# Reshaping a helical minibinder against a MarR family regulator

The target, a DNA-binding MarR family transcriptional regulator from Bacillota: MNSSQAILLSHIYQSIEEHIEINRKYLEKTMALSGPSVTNLLNGLEKSGFITRSSNPDDGRNLRIDLTAKAKQFLSERSDAFSKSEELITQGMSDAEKAMFASLLTRAFENVEKQPPK

The starting binder, a 74-residue minibinder: LPKSVEREVDSILRQGSAALKVDQEAIARIKEEAKRTGDMAKGAREANRVTRRIIKQAPFFLYVAGQVVLNYLN

Here is the predicted structure of the unmutated complex.
Amino acid sequence: MNSSQAILLSHIYQSIEEHIEINRKYLEKTMALSGPSVTNLLNGLEKSGFITRSSNPDDGRNLRIDLTAKAKQFLSERSDAFSKSEELITQGMSDAEKAMFASLLTRAFENVEKQPPK
Amino acid sequence: LPKSVEREVDSILRQGSAALKVDQEAIARIKEEAKRTGDMAKGAREANRVTRRIIKQAPFFLYVAGQVVLNYLN
Repeated sequence: MNSSQAILLSHIYQSIEEHIEINRKYLEKTMALSGPSVTNLLNGLEKSGFITRSSNPDDGRNLRIDLTAKAKQFLSERSDAFSKSEELITQGMSDAEKAMFASLLTRAFENVEKQPPK
Repeated sequence: LPKSVEREVDSILRQGSAALKVDQEAIARIKEEAKRTGDMAKGAREANRVTRRIIKQAPFFLYVAGQVVLNYLN
């Protein structure tokens, strides 16, 4: 499983935990990926046994993605520990403080992105 | 570092920046919608959900980028 697949899988897991209905447009928008990129990553994740996709007679509108036991085990060993650390880090922060923290994280990424590859 | 490793790290961080910007723009739109409709409680709830997503995702992007470098060095 490559880095791009791991990032998408973690996002799917988080979205399911938040009870968000996942469709291809949602993934494209929230992960800033093109349609072909989402398709390729989902195909790779399915082929590697991390997700299943339901056959749907109306495939153009609905995408049902389920995590396999393999994916849940993989993510549980990594993502749950990481998610618990985030909850501990923000413990005691108000909603306003969390919003500021999220804004600062976003700005930190922008600063790194602006650096050209050496 | 090899060019391929640098490109993979850059790709991860650029995707991270783009995704976090999408989420920040979504928060701004949620707040504007709440002002327009007057439903401030719904707006706060939705904005907080997106804020939590940013806080969870940003460190994971950094973690994945770091793993790319560590895998090369090992």

The site was mostly helical, combining the target's greasy I7, F82, L105 and F109 with acidic residues such as E86, D95 and E113. The binder met it with two helices. All structures and outcomes here were computed, and no binding measurement backs them. Each candidate was made from, and compared with, the best design so far, called the parent.

## 1. L13R/L20V/R52M

These swaps were predicted to be damaging, and no reliable complex emerged. In the parent, helix 1 had rested L13 on the target's F109 and V112, and L20 on its T106 and F109, while R52 in helix 2 had no regular partner. Charging one leucine position and shortening the other probably spoiled this greasy seam.

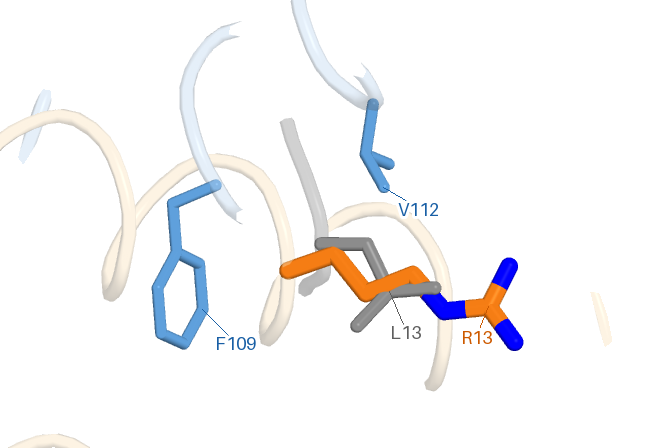
L13R beside target F109 and V112, with the old side chain gray, the new one orange and target residues blue. The close-ups each come from a single predicted structure, whose polar contacts are dashed; the text counts only contacts that most of the models share.

## 2. E8Y/S17L/K56H

This trio was also predicted to be damaging, leaving the binder's placement uncertain. Binder E8 and S17 had hydrogen-bonded to target S3 and E113 respectively, and binder K56 had lain against target E86. Leucine cannot replace serine's hydroxyl, and histidine is mostly neutral, so poorer polar pairing was a plausible cause.

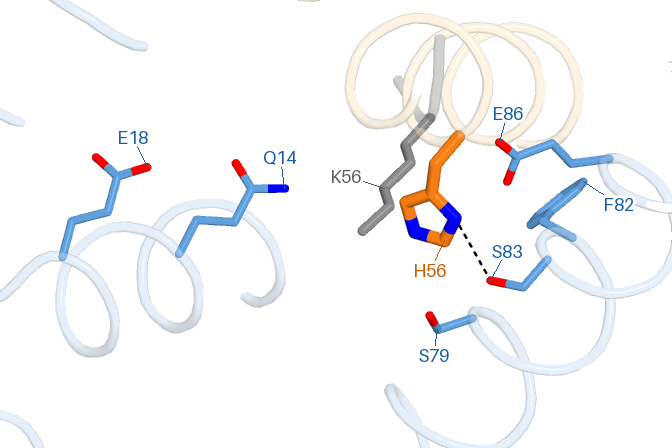
K56H with target Q14, E18, S79, F82, S83 and E86.

## 3. I12K/I55D

The prediction for this pair was damaging, with no convincing docked arrangement. Binder I12 had touched target S3 and I7, while binder I55 had nestled among target E86, T90, K98, F101 and A102. Both swaps put charge where hydrocarbon had been, and aspartate near E86 may have added repulsion.

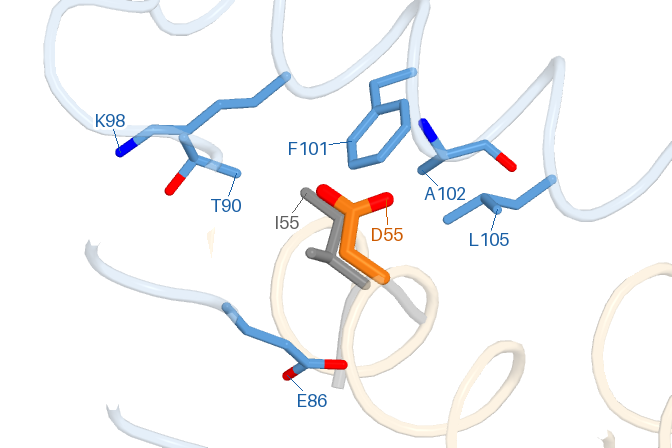
I55D, laid onto the parent's pose, among target E86, T90, K98, F101, A102 and L105.

## 4. R14Q/S17N

Together these were predicted to be damaging, and the complex could not be placed with confidence. Binder R14 and S17 had both met target E113, the serine through a hydrogen bond. Glutamine removed a positive charge near that acid, and asparagine may have been too bulky beside target F109.

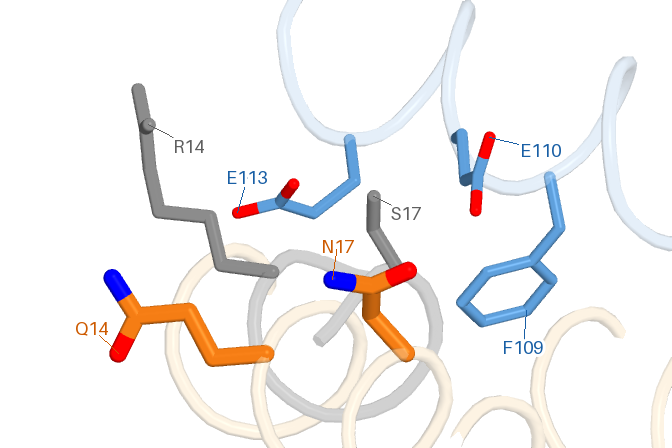
S17N and R14Q near target F109, E110 and E113.

## 5. Q57Y

This single swap in helix 2 was predicted to be advantageous. Glutamine had hydrogen-bonded to target H11, whereas tyrosine only grazed target S10, so local contacts did not explain the gain.

Elsewhere, binder R7 and D10 reached the target's terminal K118, and binder R29 left the like-charged target K29, although binder E8 lost target S3 and binder L13 lost target F109. A shift in seating may have helped. The candidate became the parent.

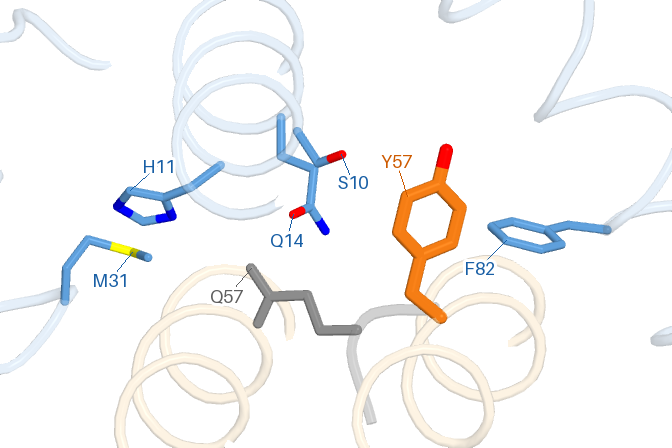
Q57Y with target S10, H11, Q14, M31 and F82.

## 6. R14K/V22Q

These helix 1 swaps were predicted to be damaging. Binder R14 had hydrogen-bonded to the backbone of target V112, Q115 and P116, but lysine merely leaned on target E113, and the binder's contacts with target K118 vanished. Binder Q22 kept target T30 while trading H11 for K29. Arginine's branched head can serve several backbone carbonyls at once, so charge alone was probably insufficient.

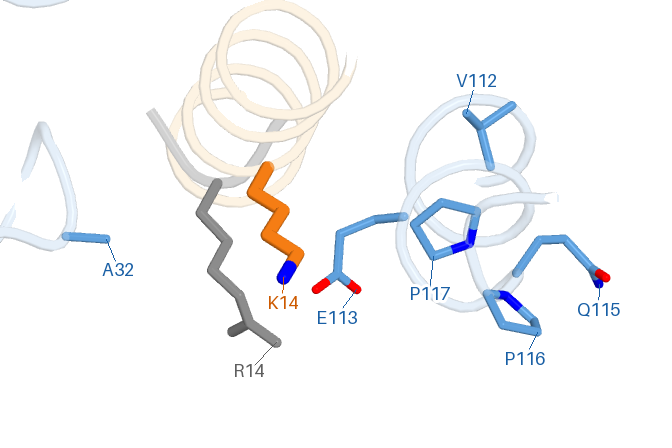
R14K with target A32, V112, E113, Q115, P116 and P117.

## 7. N48R

On its own, this swap was predicted to be severely damaging, and no trustworthy pose remained. Binder N48 in helix 2 had hydrogen-bonded to target D95. Arginine might seem a natural partner for aspartate, but the spacing apparently suited a short amide better than a long charged chain.

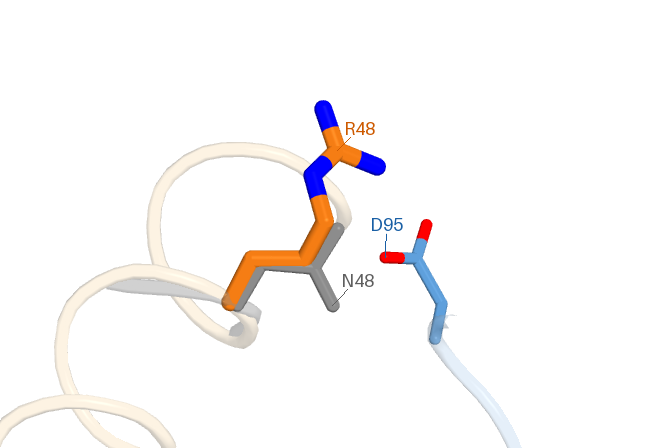
N48R beside target D95.

## 8. T51S/F61M

This helix 2 pair was predicted to be strongly damaging, again without a dependable complex. Binder T51 had pressed against target K98, and binder F61 had spanned target I7 and F109. Losing a methyl group and a rigid ring probably loosened the packing, though their effects could not be separated.

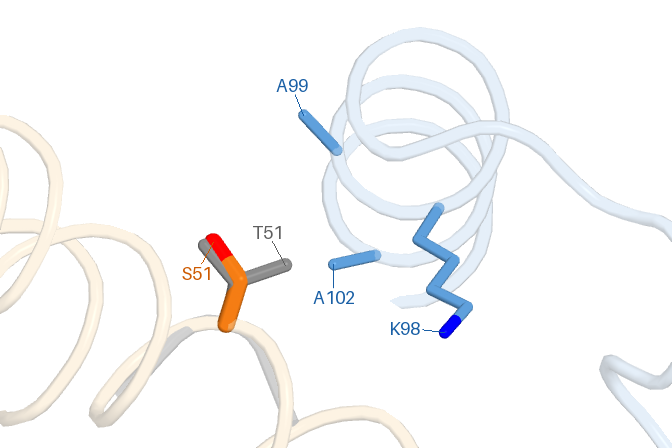
T51S near target K98, A99 and A102.

## 9. Q15V/Y57L

The combination was predicted to be damaging and left the docking unresolved. Binder Q15 in helix 1 had reached target I7, M31 and L33, while binder Y57 had only brushed target S10. Valine may have been too short for the former patch, and leucine offered no polar group at 57.

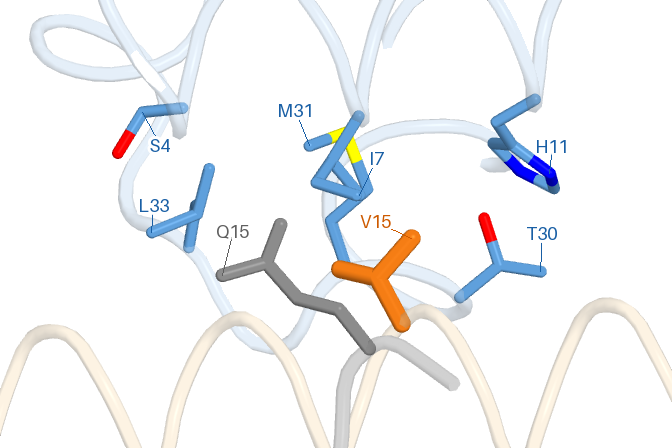
Q15V among target S4, I7, H11, T30, M31 and L33.

## 10. Q15M/R49K

These swaps were predicted to be damaging, and no credible pose was found. Methionine seemed chemically suited to target I7, M31 and L33, which binder Q15 had touched. Lysine retained the charge with which binder R49 had formed a salt bridge to target E18, though with less reach. The old contacts offered no clear explanation.

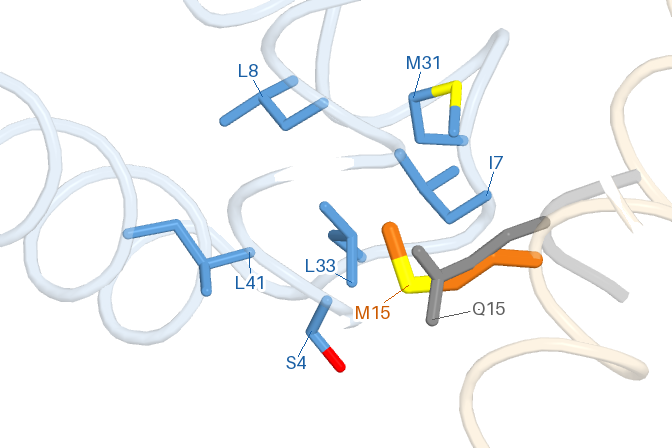
Q15M among target S4, I7, L8, M31, L33 and L41.

## 11. Q15M/Q24M/P59L

This set was predicted to be highly advantageous. Binder M15 kept target I7, M31 and L33 and added S4. Binder M24 gave up glutamine's hydrogen bond to target T106 but lay against it and S103. In helix 2, P59 had lacked a consistent partner, whereas leucine settled against target F82, S85, E86 and I89.

Leucine probably both filled space and suited the helix better than proline, but no swap was isolated. The contrast with candidate 10 showed how much Q15M's companions mattered. All three swaps passed into the new parent.

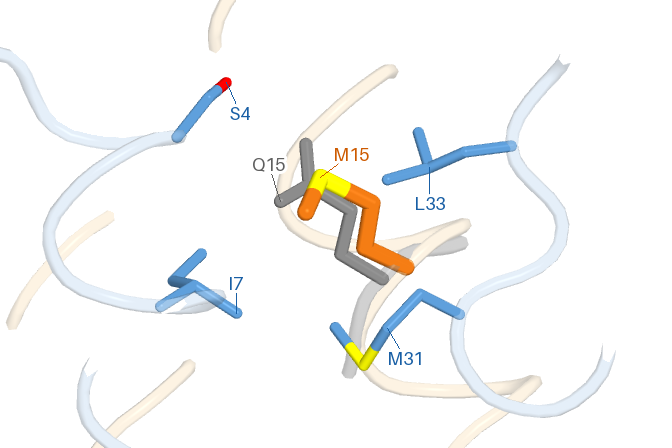
Q15M with target S4, I7, M31 and L33.

## 12. E8W/R52Y

Introducing these aromatics was predicted to be very damaging. Binder W8 leaned on target S3, which glutamate had only skimmed, but binder Y52 hardly reached target E86, where arginine had rested. Binder I55 lost E86 too. Removing a positive charge beside that acid may have contributed, and the rings apparently offered little in return.

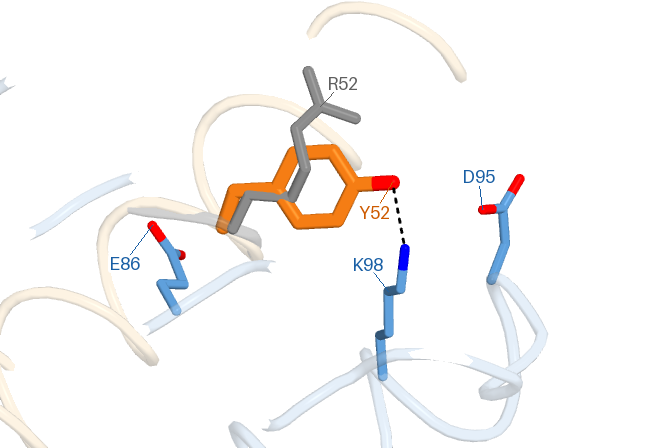
R52Y with target E86, D95 and K98.

## 13. R7F/K21R

These helix 1 swaps were predicted to be tolerated, with essentially no change. Binder R21 preserved lysine's salt bridge to target E113 but left E110. Binder F7 lost arginine's hold on target K118, and binder D10 let go of it as well, suggesting that these terminal contacts were dispensable here. The parent was retained.

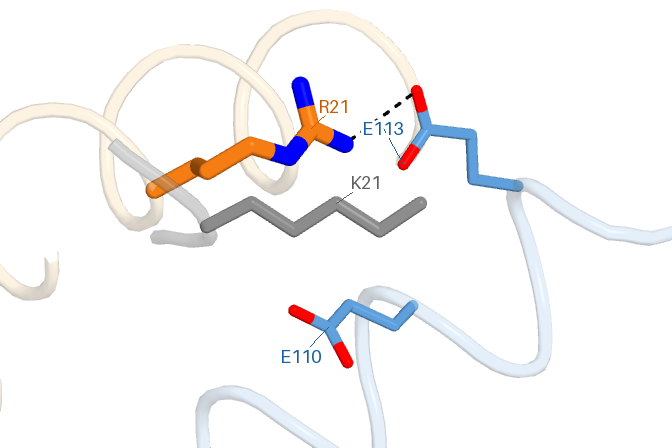
K21R beside target E110 and E113.

## 14. E46K/K56R

This helix 2 pair was predicted to be advantageous. Binder R56 kept lysine's hydrogen bond to target S79, lost the one to S83, and lay along target F82, S83 and E86. Position 46 had no lasting target contact before or after, and target E18 exchanged its salt bridge from binder R49 to R29.

Arginine's added contact with E86, or a more positive binder facing acidic residues, could account for the gain. Both swaps were carried forward.

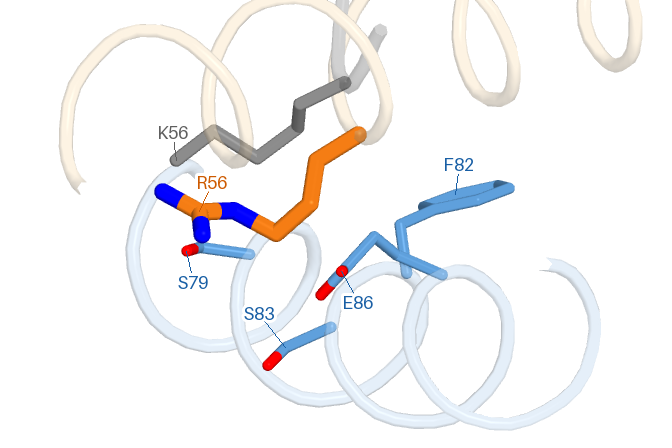
K56R with target S79, F82, S83 and E86.

## 15. I54V

Even this small trim was predicted to be damaging. Like isoleucine, binder V54 touched target A102. Elsewhere, binder R52 gained salt bridges to target E86 and E87, while binder R14 stopped packing against target V112 and binder A19 lost a backbone hydrogen bond to target Q14. The missing carbon may have loosened the fit against the small alanine.

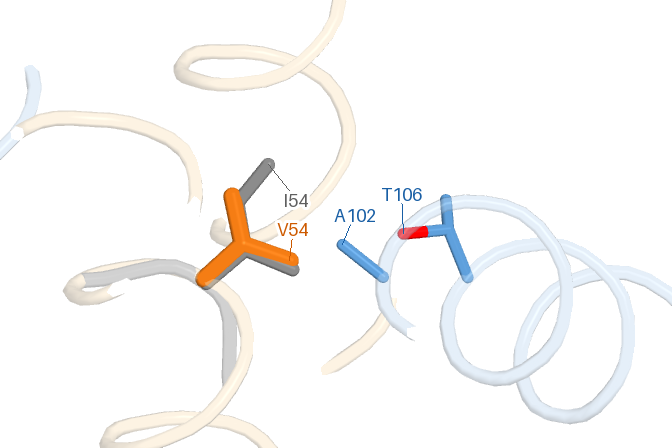
I54V beside target A102 and T106.

## 16. I12V/Y57K

These swaps were predicted to be advantageous. Binder V12 stayed on target I7 but released S3, which regained its hydrogen bond with binder E8. Binder Y57, by then resting on target Y13 and Q14, gave way to a lysine that hydrogen-bonded to Q14. A flexible donor may have suited this polar spot, though valine could share the credit. This candidate became the parent.

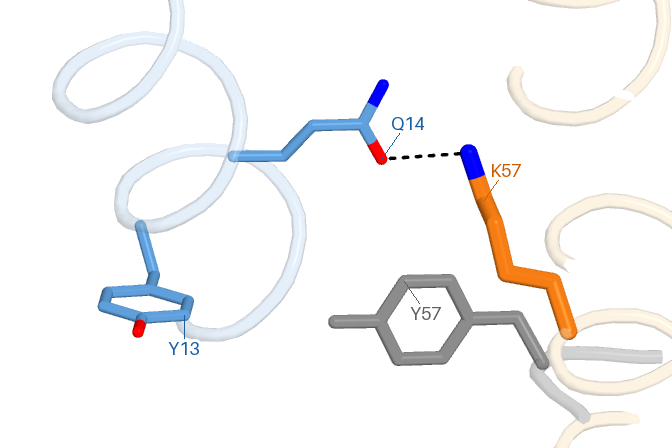
Y57K beside target Y13 and Q14.

## 17. L13K/A58L

The pair was predicted to be heavily damaging. Binder K13 kept target V112 but left F109 for E113. In helix 2, binder L58 retained alanine's contact with target L105 and added F109, while the binder's hold on target K118 disappeared. As in candidate 1, charge at 13 probably suited the greasy surface poorly, and the larger residue at 58 may have crowded it.

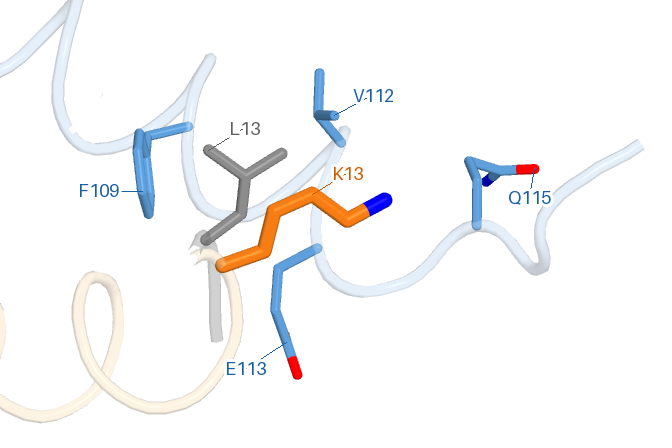
L13K with target F109, V112, E113 and Q115.

## 18. R7F/R56N/F61W

These three were predicted to be severely damaging. Binder F7 touched target L33 and K118. Binder N56 scarcely reached target F82, S83 and E86, where arginine had lain, and binder W61 kept phenylalanine's partners, target I7 and F109. Since R7F had been tolerated in candidate 13, lost reach and charge at 56 or extra bulk at 61 seemed likelier causes.

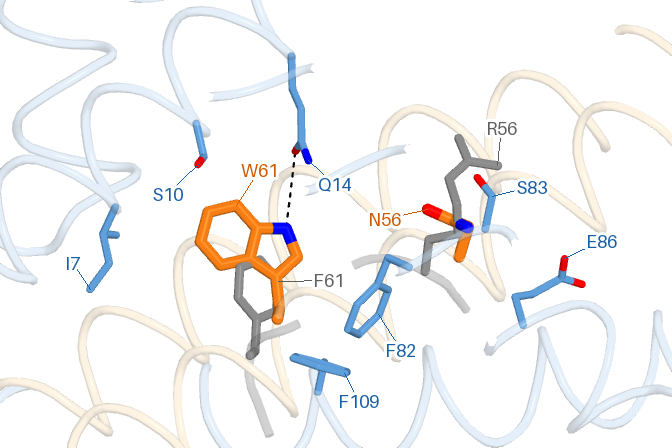
F61W and R56N with target I7, S10, Q14, F82, S83, E86 and F109.

## 19. D10E/K57H

This pair was predicted to be strongly damaging. Binder E10 lost aspartate's hydrogen bond to the backbone of target K118, and binder H57 touched target Q14 without lysine's hydrogen bond. Binder R14 also slipped off target P117. Candidate 13 had shed the K118 contacts harmlessly, so their loss alone was an unconvincing explanation.

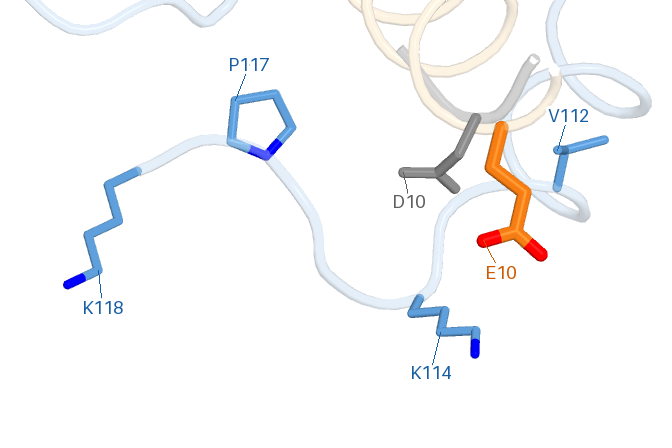
D10E near target V112, K114, P117 and K118.

## What the target wants from a binder

Candidate 16 was the best design, with a confidently modelled interface and a large predicted improvement over the start. It carried I12V/Q15M/Q24M/E46K/K56R/Q57K/P59L.

Its sequence: LPKSVEREVDSVLRMGSAALKVDMEAIARIKEEAKRTGDMAKGARKANRVTRRIIRKALFFLYVAGQVVLNYLN

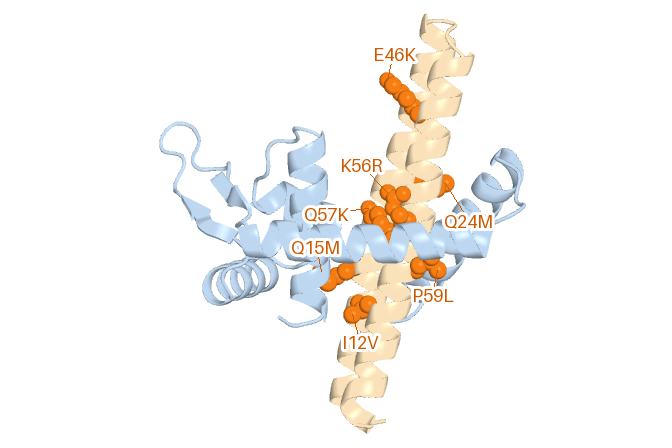
The final complex, with the target pale blue, the binder pale orange and side chains that differ from the start as orange spheres.

The predictions favored a closely fitted hydrophobic center. Binder L13, L20, F61 and L62 gathered around target F109, while binder V12 and M15 covered target I7. Binder I54, I55 and A58 lined the target's A102 and L105 patch, and binder L59 filled in beside target F82 and I89.

Around that center, they favored polar side chains of the right shape: arginine at binder position 14 for the target's C-terminal backbone, small S17 and a basic residue at 21 for target E113, short N48 for target D95, arginines at 52 and 56 beside target E86, and lysine at 57 for target Q14.

The predictions argued against charge at binder positions 12, 13 and 55, extra bulk at 17 and 58, and replacing F61, though these lessons came from combined swaps. The cleanest warnings were N48R and I54V, where a seemingly complementary charge and a single missing carbon were each predicted to be damaging.